Fitting a minibinder to a SET domain

The site on this SET domain-containing protein mixes aromatic side chains with acidic residues and loop backbone. A binder has to cover the greasy rings while giving the polar groups beside them either partners or access to water.

Target sequence: MKIKQKILQNLKNTYCKLKPSKIEGVGVYAVREIPKGKDPFFGIKNNKWHKFEIKEFKKTDKEILKLIDDFFVIEKDGSVYIPETGLNGIDISFFVNNSKKPNLKIIGDGKNEALVFKTLRKIKKGEELTVSYSTYDEKYK

Starting minibinder, 78 residues: GSEETQARLEAILDEVEAKLAELPTGSPTHQRILHLVRQLRRLLPAYPEMSDEQQRRFAMRAKMALAAVRILRESQRQ

Computed backbone of the complex, before any changes:
Amino acid sequence: MKIKQKILQNLKNTYCKLKPSKIEGVGVYAVREIPKGKDPFFGIKNNKWHKFEIKEFKKTDKEILKLIDDFFVIEKDGSVYIPETGLNGIDISFFVNNSKKPNLKIIGDGKNEALVFKTLRKIKKGEELTVSYSTYDEKYK
Amino acid sequence: GSEETQARLEAILDEVEAKLAELPTGSPTHQRILHLVRQLRRLLPAYPEMSDEQQRRFAMRAKMALAAVRILRESQRQ
């Protein structure tokens, strides 16, 4: 199954999760190394959702399974719909905190679904992702 | 996608609001979660008329709000 294999691979390449922040409240943290110049959130605007049975995740890390359970509805029959971008297309970028020394910048307004991002340098596993709100201030004060 | 799913999503939004009411209101994270929940509740009556993709995105954002409020509560337990 070509498209489902791509989705399973995208799940393995999940970059981020929500955690308690050292800056304020909730923050977005790297669960693995992220290269310089990468958009960790995928700005793909037209995500088709595909039906999976839970058994199709047998080789999926438990941490990723927990994220699937956290963000997607598991139906009573044991099925779950996953977008083509996997977990990197979910809108957790909404919780990215402000910093005077950011490691992420916004390079597009994401008119259709989401802001478009780019890492300013290599991000280590466990680092909090941050932007500077003053550097993209078209309408965001 | 059933009417039961809409009711489950409403219950999620109720839980998020109840948990937010127990937390300090001054934090930017509190305001972000509250804003998201209010948007979702405004759209909830139209949920049955949304496309399948829109319904799934709505559900994903509701669950994100729930995950976020649980994390916020944890961060203030210290």
């Amino acid at each position: 199954m070509k498209i489902k294999q791509k989705i399973l691979q995208n799940l393995k390449n999940t970059y981020c999760k929500l955690k308690p922040s050292k800056i304020e409240g909730v923050g977005v943290y790297a669960v693995r190394e992220i290269p310089k110049g990468k958009d960790p959130f995928f700005g793909i605007k037209n995500n088709k959702w595909h039906k999976f049975e839970i058994k199709e995740f047998k080789k999926t890390d438990k941490e990723i399974l927990k994220l699937i359970d956290d963000f997607f509805v598991i139906e009573k029959d044991g099925s779950v719909y996953i977008p083509e971008t996997g977990l990197n297309g979910i809108d957790i970028s909404f919780f990215v905190n402000n910093s005077k020394k950011p490691n992420l910048k916004i390079i597009g307004d994401g008119k259709n679904e989401a802001l478009v991002f780019k890492t300013l340098r290599k991000i280590k596993k466990g680092e909090e992702l941050t932007v500077s709100y003053s550097t993209y201030d078209e309408k965001y004060k | 996608g059933s009417e039961e799913t809409q009711a489950r999503l409403e219950a999620i939004l109720d839980e998020v609001e109840a948990k937010l009411a127990e937390l300090p209101t001054g934090s930017p994270t509190h305001q972000r979660i509250l804003h998201l929940v209010r948007q979702l509740r405004r759209l909830l009556p139209a949920y049955p008329e949304m496309s399948d993709e829109q319904q799934r995105r709505f559900a994903m954002r509701a669950k994100m709000a729930l995950a976020a409020v649980r994390i916020l509560r944890e961060s203030q337990r210290q």

The binder's third helix lies across target Trp49, Phe71 and Phe95, while the start of its second helix meets the target loop from Glu24 to Val26. Each step makes replacements in the current lead, the best design so far. Residues belong to the binder unless marked as the target's. All structures and outcomes here are model predictions, untested by experiment.

Step 1. Q: What does Glu4→Leu + Ile71→Val do? A: The design ranks worse. Glu4 forms a salt bridge with target Lys76, which leucine cannot do, and Ile71 rests against target Leu18, Lys19, Pro20 and Val26. The variant has no reliably modelled binding position, so neither replacement can be singled out.

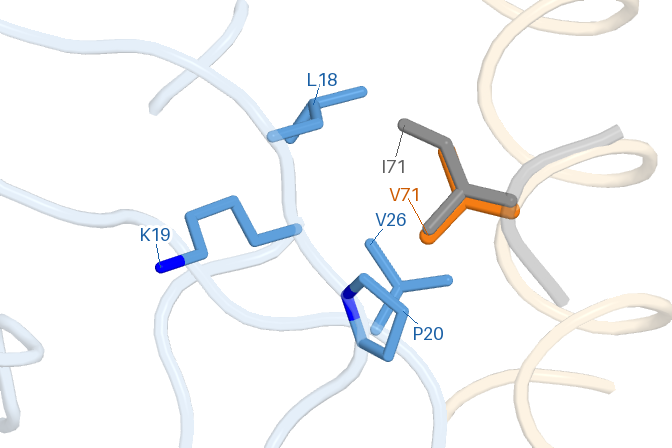
Ile71→Val near target Leu18, Lys19, Pro20 and Val26, with the old side chain gray, the new one orange and target residues blue. The close-ups each come from a single predicted structure, whose polar contacts are dashed; the discussion ignores those that don't recur across predictions.

Step 2. Q: How does Glu4→Lys + Met60→Arg fare? A: It is predicted to bind worse, and its placement is uncertain. Lys4 would face a like charge in target Lys76. Arg60 would bring a charge to where methionine nestles among target Trp49, Phe72 and Ile90. Either mismatch could be responsible.

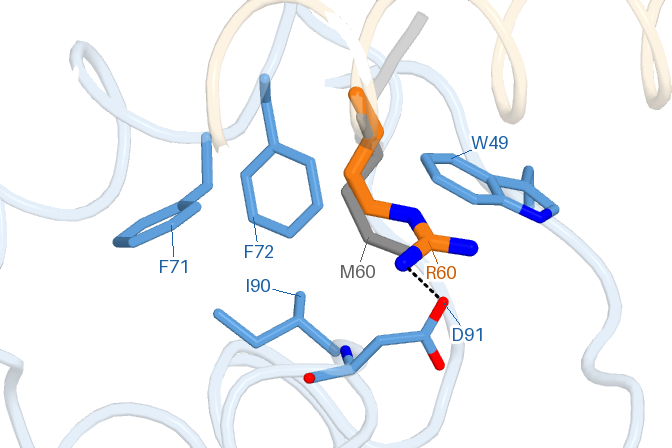
Met60→Arg beside target Trp49, Phe72 and Ile90.

Step 3. Q: What about Glu53→Asp + Arg56→His? A: The modelled interaction gets much stronger, and this becomes the current lead. Asp53 still touches target Trp49 and adds a hydrogen bond to its backbone. His56 lies against target Trp49 and Tyr81, as arginine did. Elsewhere, Arg8 gains a salt bridge to target Glu75. The shorter side chains may let the binder settle more snugly, though their separate contributions are unknown.

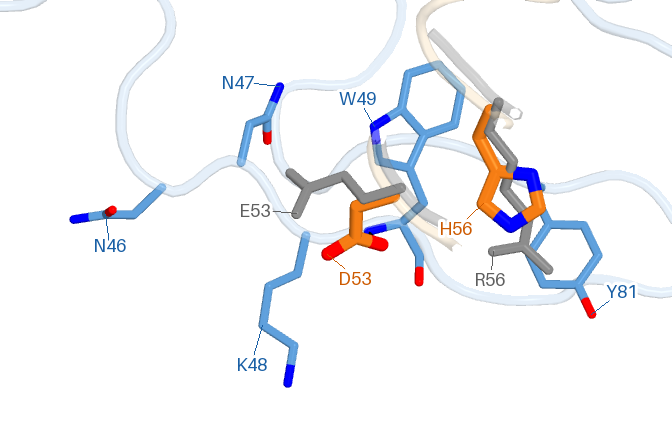
Glu53→Asp + Arg56→His around target Lys48, Trp49 and Tyr81.

Step 4. Q: What comes of Lys63→Arg + Ala67→Met? A: It ranks far worse, with no dependable complex. In the lead, Lys63 hydrogen-bonds to the backbone of target Asp69 and Phe72, and Ala67 touches target Phe71. Arginine keeps the charge but changes the bonding geometry, while methinine may be too long for the space.

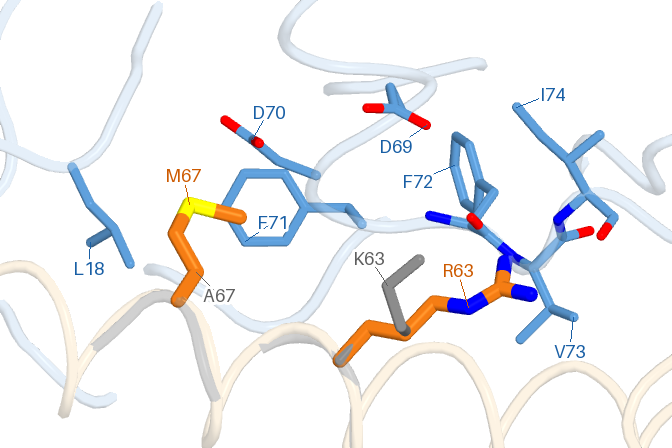
Lys63→Arg + Ala67→Met, overlaid on the lead's pose, near target Asp69, Phe71 and Phe72.

Step 5. Q: And Arg8→Lys + Arg61→Leu? A: Predicted binding is much worse. The two arginines pair with target Glu75 and Asp91, respectively. Leucine cannot form a salt bridge, and lysine may reproduce arginine's poorly, but the variant's structure is too uncertain to check.

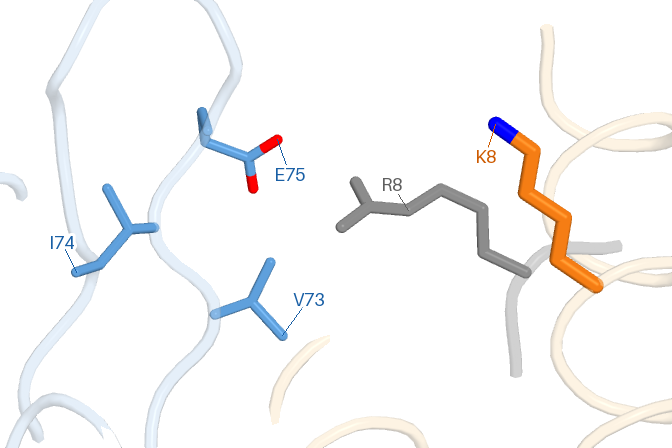
Arg8→Lys beside target Val73, Ile74 and Glu75.

Step 6. Q: Where does Lys63→Val + Ala68→Tyr rank? A: Far below the lead, and without a clear binding arrangement. Valine's side chain cannot supply lysine's hydrogen bonds to the target backbone. Tyrosine probably crowds target Phe95, which the small Ala68 already reaches.

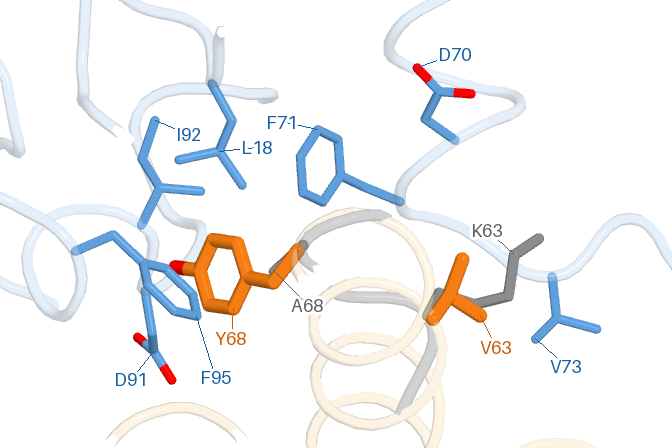
Lys63→Val + Ala68→Tyr, overlaid on the lead's pose, near target Asp70, Phe71 and Phe95.

Step 7. Q: What happens with Thr29→Lys + Ala68→Thr? A: The modelled interaction gets much weaker, and the binder cannot be placed reliably. Thr29 hydrogen-bonds to target Glu24 and the backbone of target Val26, a close fit that a long lysine is unlikely to preserve. Thr68 would also put a polar branch against target Phe95.

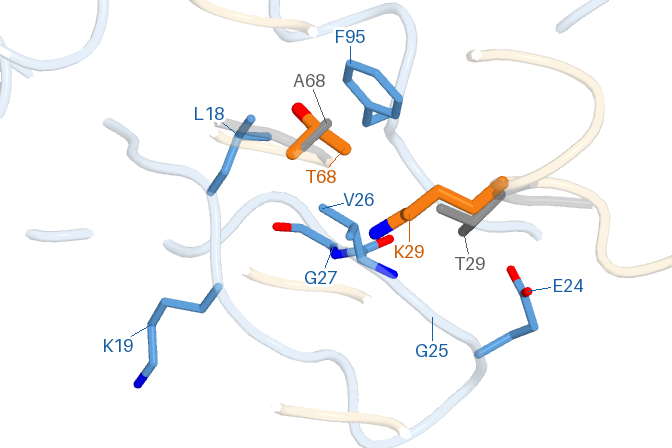
Thr29→Lys + Ala68→Thr, overlaid on the lead's pose, near target Glu24, Val26 and Phe95.

Step 8. Q: How does Ala59→Val + Glu74→Asp compare? A: It ranks much worse. Val59 makes firmer contact with target Val73, which alanine only grazes, and position 74 has no steady partner either way. However, Arg8 loses its salt bridge, and Lys63 loses its packing against target Asp70 and Val73. The added bulk may shift the binder.

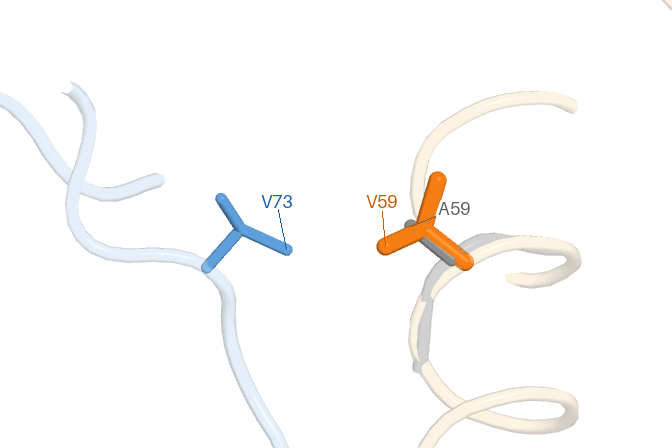
Ala59→Val next to target Val73.

Step 9. Q: What is the effect of Glu4→Ala + Arg57→Ile? A: The ranking is about the same, so the lead stays. Glu4's salt bridge to target Lys76 goes, as do Arg57's to target Asp91 and Asp53's hydrogen bond. Ile57 instead leans on target Ile44 and Trp49, and that nonpolar contact may offset the losses.

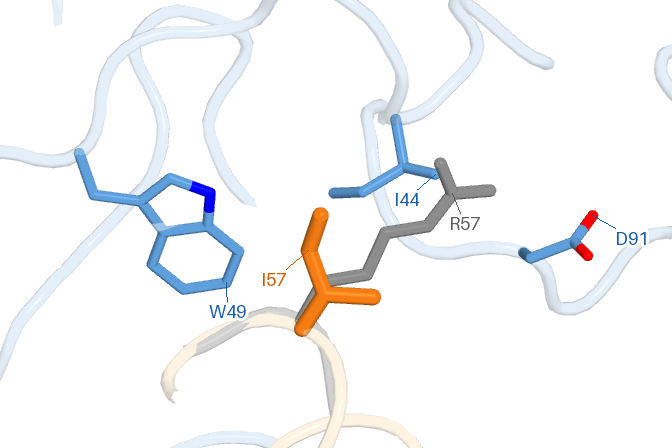
Arg57→Ile among target Ile44, Trp49 and Asp91.

Step 10. Q: What does Ala68→Tyr + Ile71→Thr bring? A: The variant is predicted to bind far worse, with no trustworthy structure. As in step 6, tyrosine may not fit beside target Phe95. Threonine would also bring a hydroxyl to the largely nonpolar patch around target Leu18 and Val26.

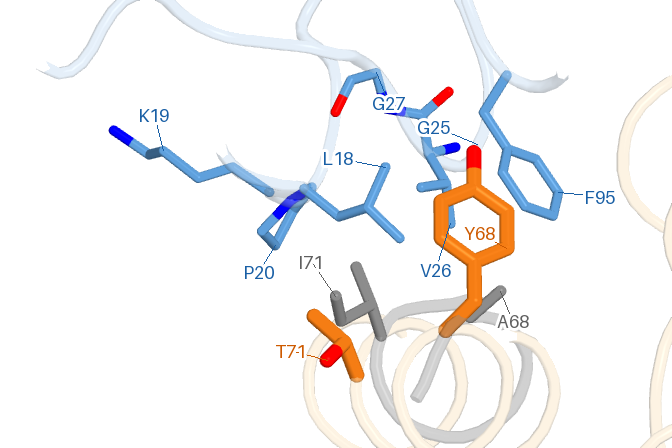
Ala68→Tyr + Ile71→Thr, overlaid on the lead's pose, near target Leu18, Val26 and Phe95.

Step 11. Q: How about Ala68→Lys + Glu74→Gln? A: This ranks far worse, and its docking is unresolved. Glu74 has no steady target contact in the lead, so suspicion falls on the long, charged lysine next to target Phe95, although the pair does not isolate it.

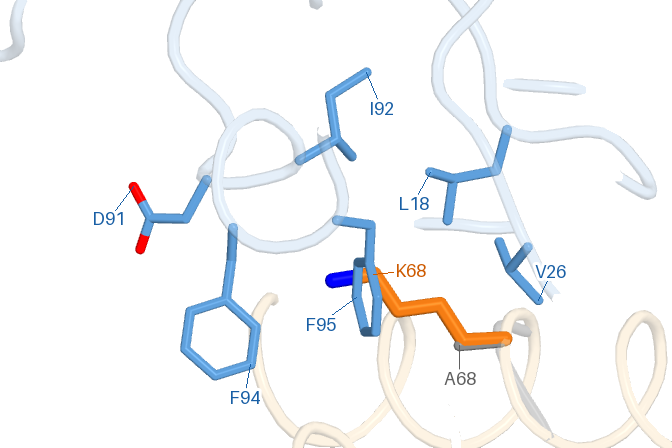
Ala68→Lys, overlaid on the lead's pose, near target Ile92, Phe94 and Phe95.

Step 12. Q: What follows from His56→Phe + Arg57→His? A: A much weaker modelled interaction, with no settled geometry. Phenylalanine removes histidine's polar nitrogens beside target Trp49 and Tyr81, and the mostly neutral His57 is a poor salt-bridge partner for target Asp91. Step 9 tolerates losing that bridge, so its loss may not be the whole explanation.

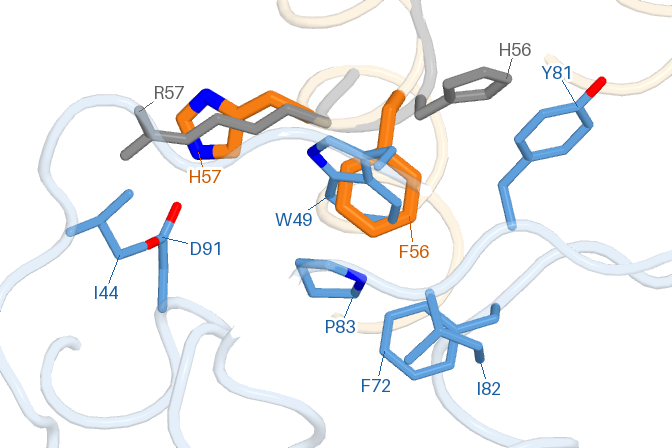
His56→Phe + Arg57→His, overlaid on the lead's pose, near target Trp49, Tyr81 and Asp91.

Step 13. Q: How does Pro28→Asn + Ile71→Phe turn out? A: It ranks far worse. Phe71 keeps isoleucine's partners, Asn28 adds a backbone hydrogen bond to target Glu24, and Glu74 and Ser75 gain packing. But Ser27 and Thr29 lose their hydrogen bonds to target Glu24. Removing the rigid proline or adding the large ring may disturb the fit along this loop.

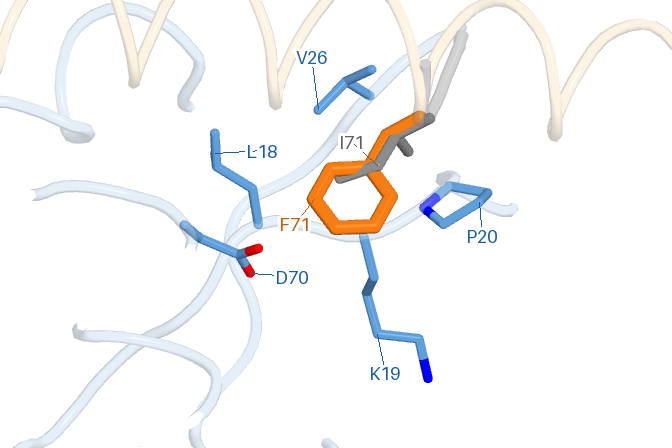
Ile71→Phe beside target Leu18, Lys19, Pro20 and Val26.

Step 14. Q: What does Met60→Ile + Leu72→Thr do? A: Binding is predicted to be much worse, and no clear complex emerges. In the lead, flexible Met60 reaches target Trp49, Phe72, Ile90 and Asp91, which a shorter, branched isoleucine may not manage. Threonine could also give up Leu72's contact with target Gly25.

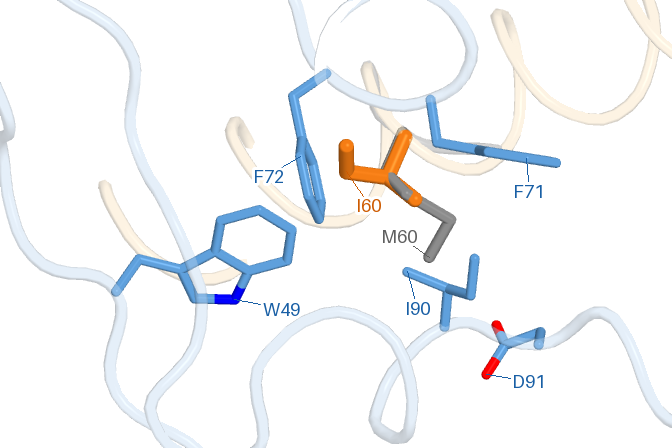
Met60→Ile, overlaid on the lead's pose, near target Trp49, Phe72 and Ile90.

Step 15. Q: And Asp53→Ala + His56→Arg? A: The design ranks far worse. Arg56 still lies against target Trp49 and Tyr81, but Ala53 loses the hydrogen bond and only brushes target Asn47 and Trp49. Arg8's salt bridge disappears too. Both contacts gained in step 3 are gone, which plausibly explains the drop.

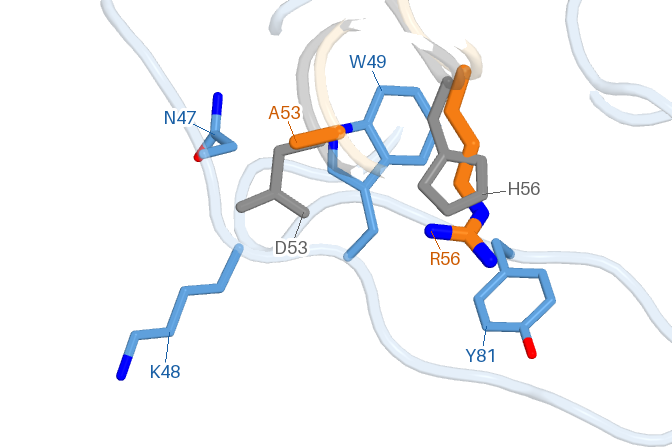
Asp53→Ala + His56→Arg around target Asn47, Trp49 and Tyr81.

Step 16. Q: What is the result of Met64→Ala + Ser75→Ala? A: The modelled interaction weakens greatly, leaving the binder's position in doubt. Met64 sits among target Phe71, Asp91, Ile92 and Phe95, whereas Ser75 only skims the target. A gap left by alanine at 64 is the likelier cause.

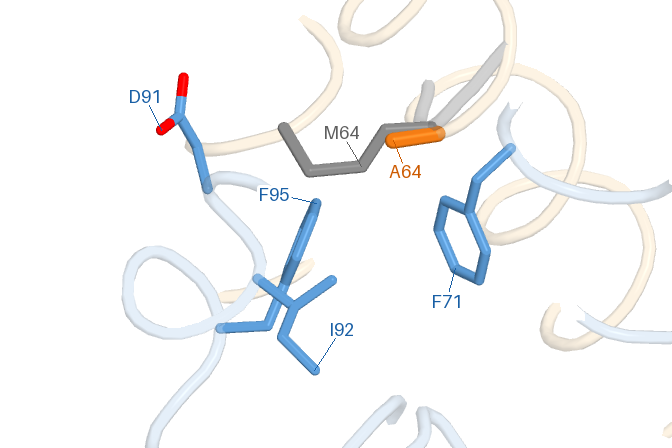
Met64→Ala, overlaid on the lead's pose, near target Phe71, Ile92 and Phe95.

Step 17. Q: Where does Glu4→Gln + Arg8→Val land? A: It ranks much worse. The salt bridges to target Lys76 and Glu75 vanish, along with Arg57's bridge and Asp53's hydrogen bond. Step 9 absorbs all these losses except Arg8's, which suggests that Arg8 matters, though that variant also has new packing from Ile57.

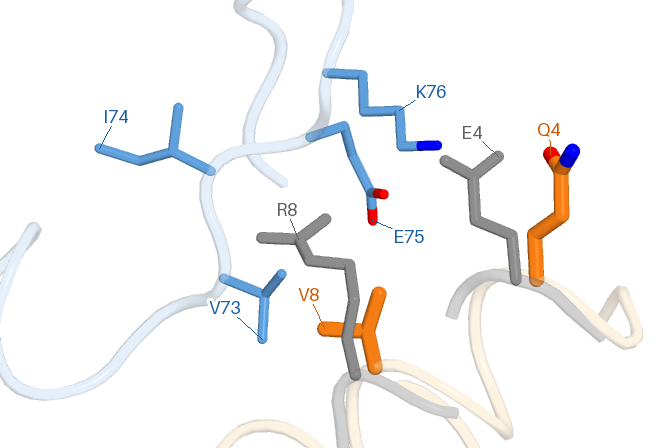
Glu4→Gln + Arg8→Val beside target Glu75 and Lys76.

Step 18. Q: How does Thr29→Ser + Met64→Leu fare? A: It is predicted to bind better and becomes the current lead. Serine retains the hydroxyl and threonine's hydrogen bonds. Leu64 covers target Phe71, Asp91 and Phe95 but misses target Ile92, while Glu74 and Ser75 settle against target Pro20 and Gly25, respectively. Similar chemistry in a more compact form may improve the fit, but the contacts give no clear cause.

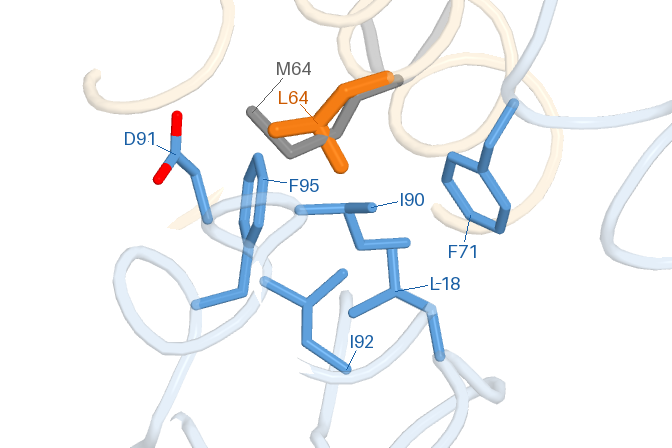
Met64→Leu among target Phe71, Asp91, Ile92 and Phe95.

Step 19. Q: What happens with Ala67→Val + Ile71→Val? A: The modelled interaction gets stronger, and both replacements are kept. Val67 reaches target Asp70 as well as target Phe71, and Val71 keeps all of isoleucine's partners. Modest growth at one position may complement trimming a helical turn away. Ile71→Val is also part of the losing pair in step 1, a reminder that a pair's outcome is no verdict on each member.

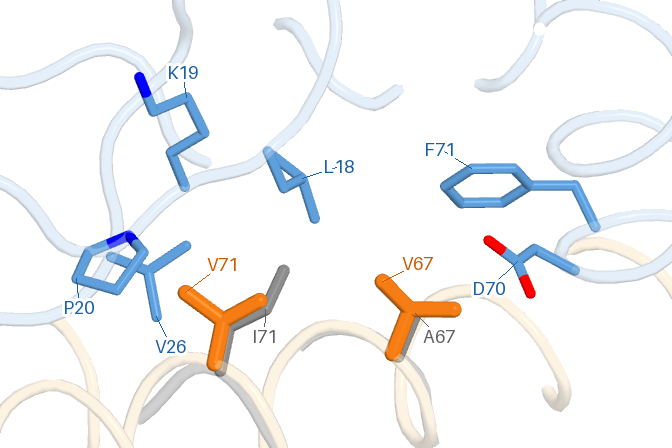
Ala67→Val + Ile71→Val near target Leu18, Val26, Asp70 and Phe71.

The best design is the one from step 19, which ranks far better than the start. It carries Thr29→Ser + Glu53→Asp + Arg56→His + Met64→Leu + Ala67→Val + Ile71→Val.

Final sequence: GSEETQARLEAILDEVEAKLAELPTGSPSHQRILHLVRQLRRLLPAYPEMSDDQQHRFAMRAKLALVAVRVLRESQRQ

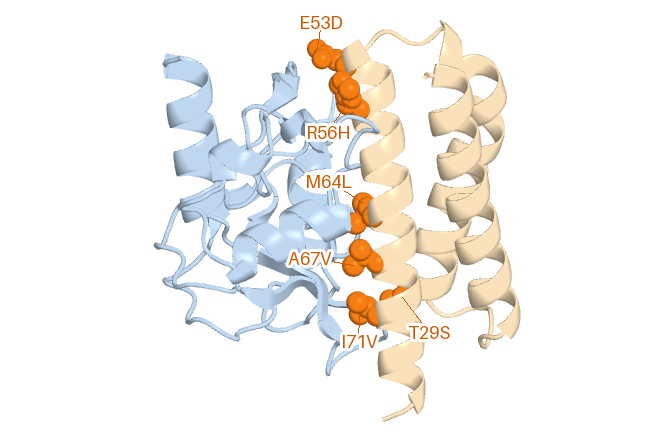
The final complex, with the target pale blue, the binder pale orange and side chains that differ from the start as orange spheres.

What does this target want from a binder? The predictions favor a closely fitted nonpolar face on the third helix. Met60 meets target Trp49, Phe72 and Ile90, and Leu64 meets target Phe71, Phe95 and, in the final design, Ile92. Valine suits 67, valine or isoleucine suits 71, and 68 does best as alanine against target Phe95.

Around that face, they favor well-placed polar groups: serine or threonine at 29 for the target's Glu24 loop, Lys63 for the backbone of target Asp69 and Phe72, and Asp53 with His56 beside target Trp49. Arg8 and Arg61 answer the charges of target Glu75 and Asp91, while the salt bridges from positions 4 and 57 look more negotiable.

Since every replacement is tested in a pair, the warnings are inferences. The predictions argue against a charged or shorter, branched side chain at 60, a very small one at 64, anything larger than alanine at 68, and an aromatic or polar one at 71. They also discourage gaining new packing at the cost of Arg8's salt bridge or the hydrogen bonds to target Glu24.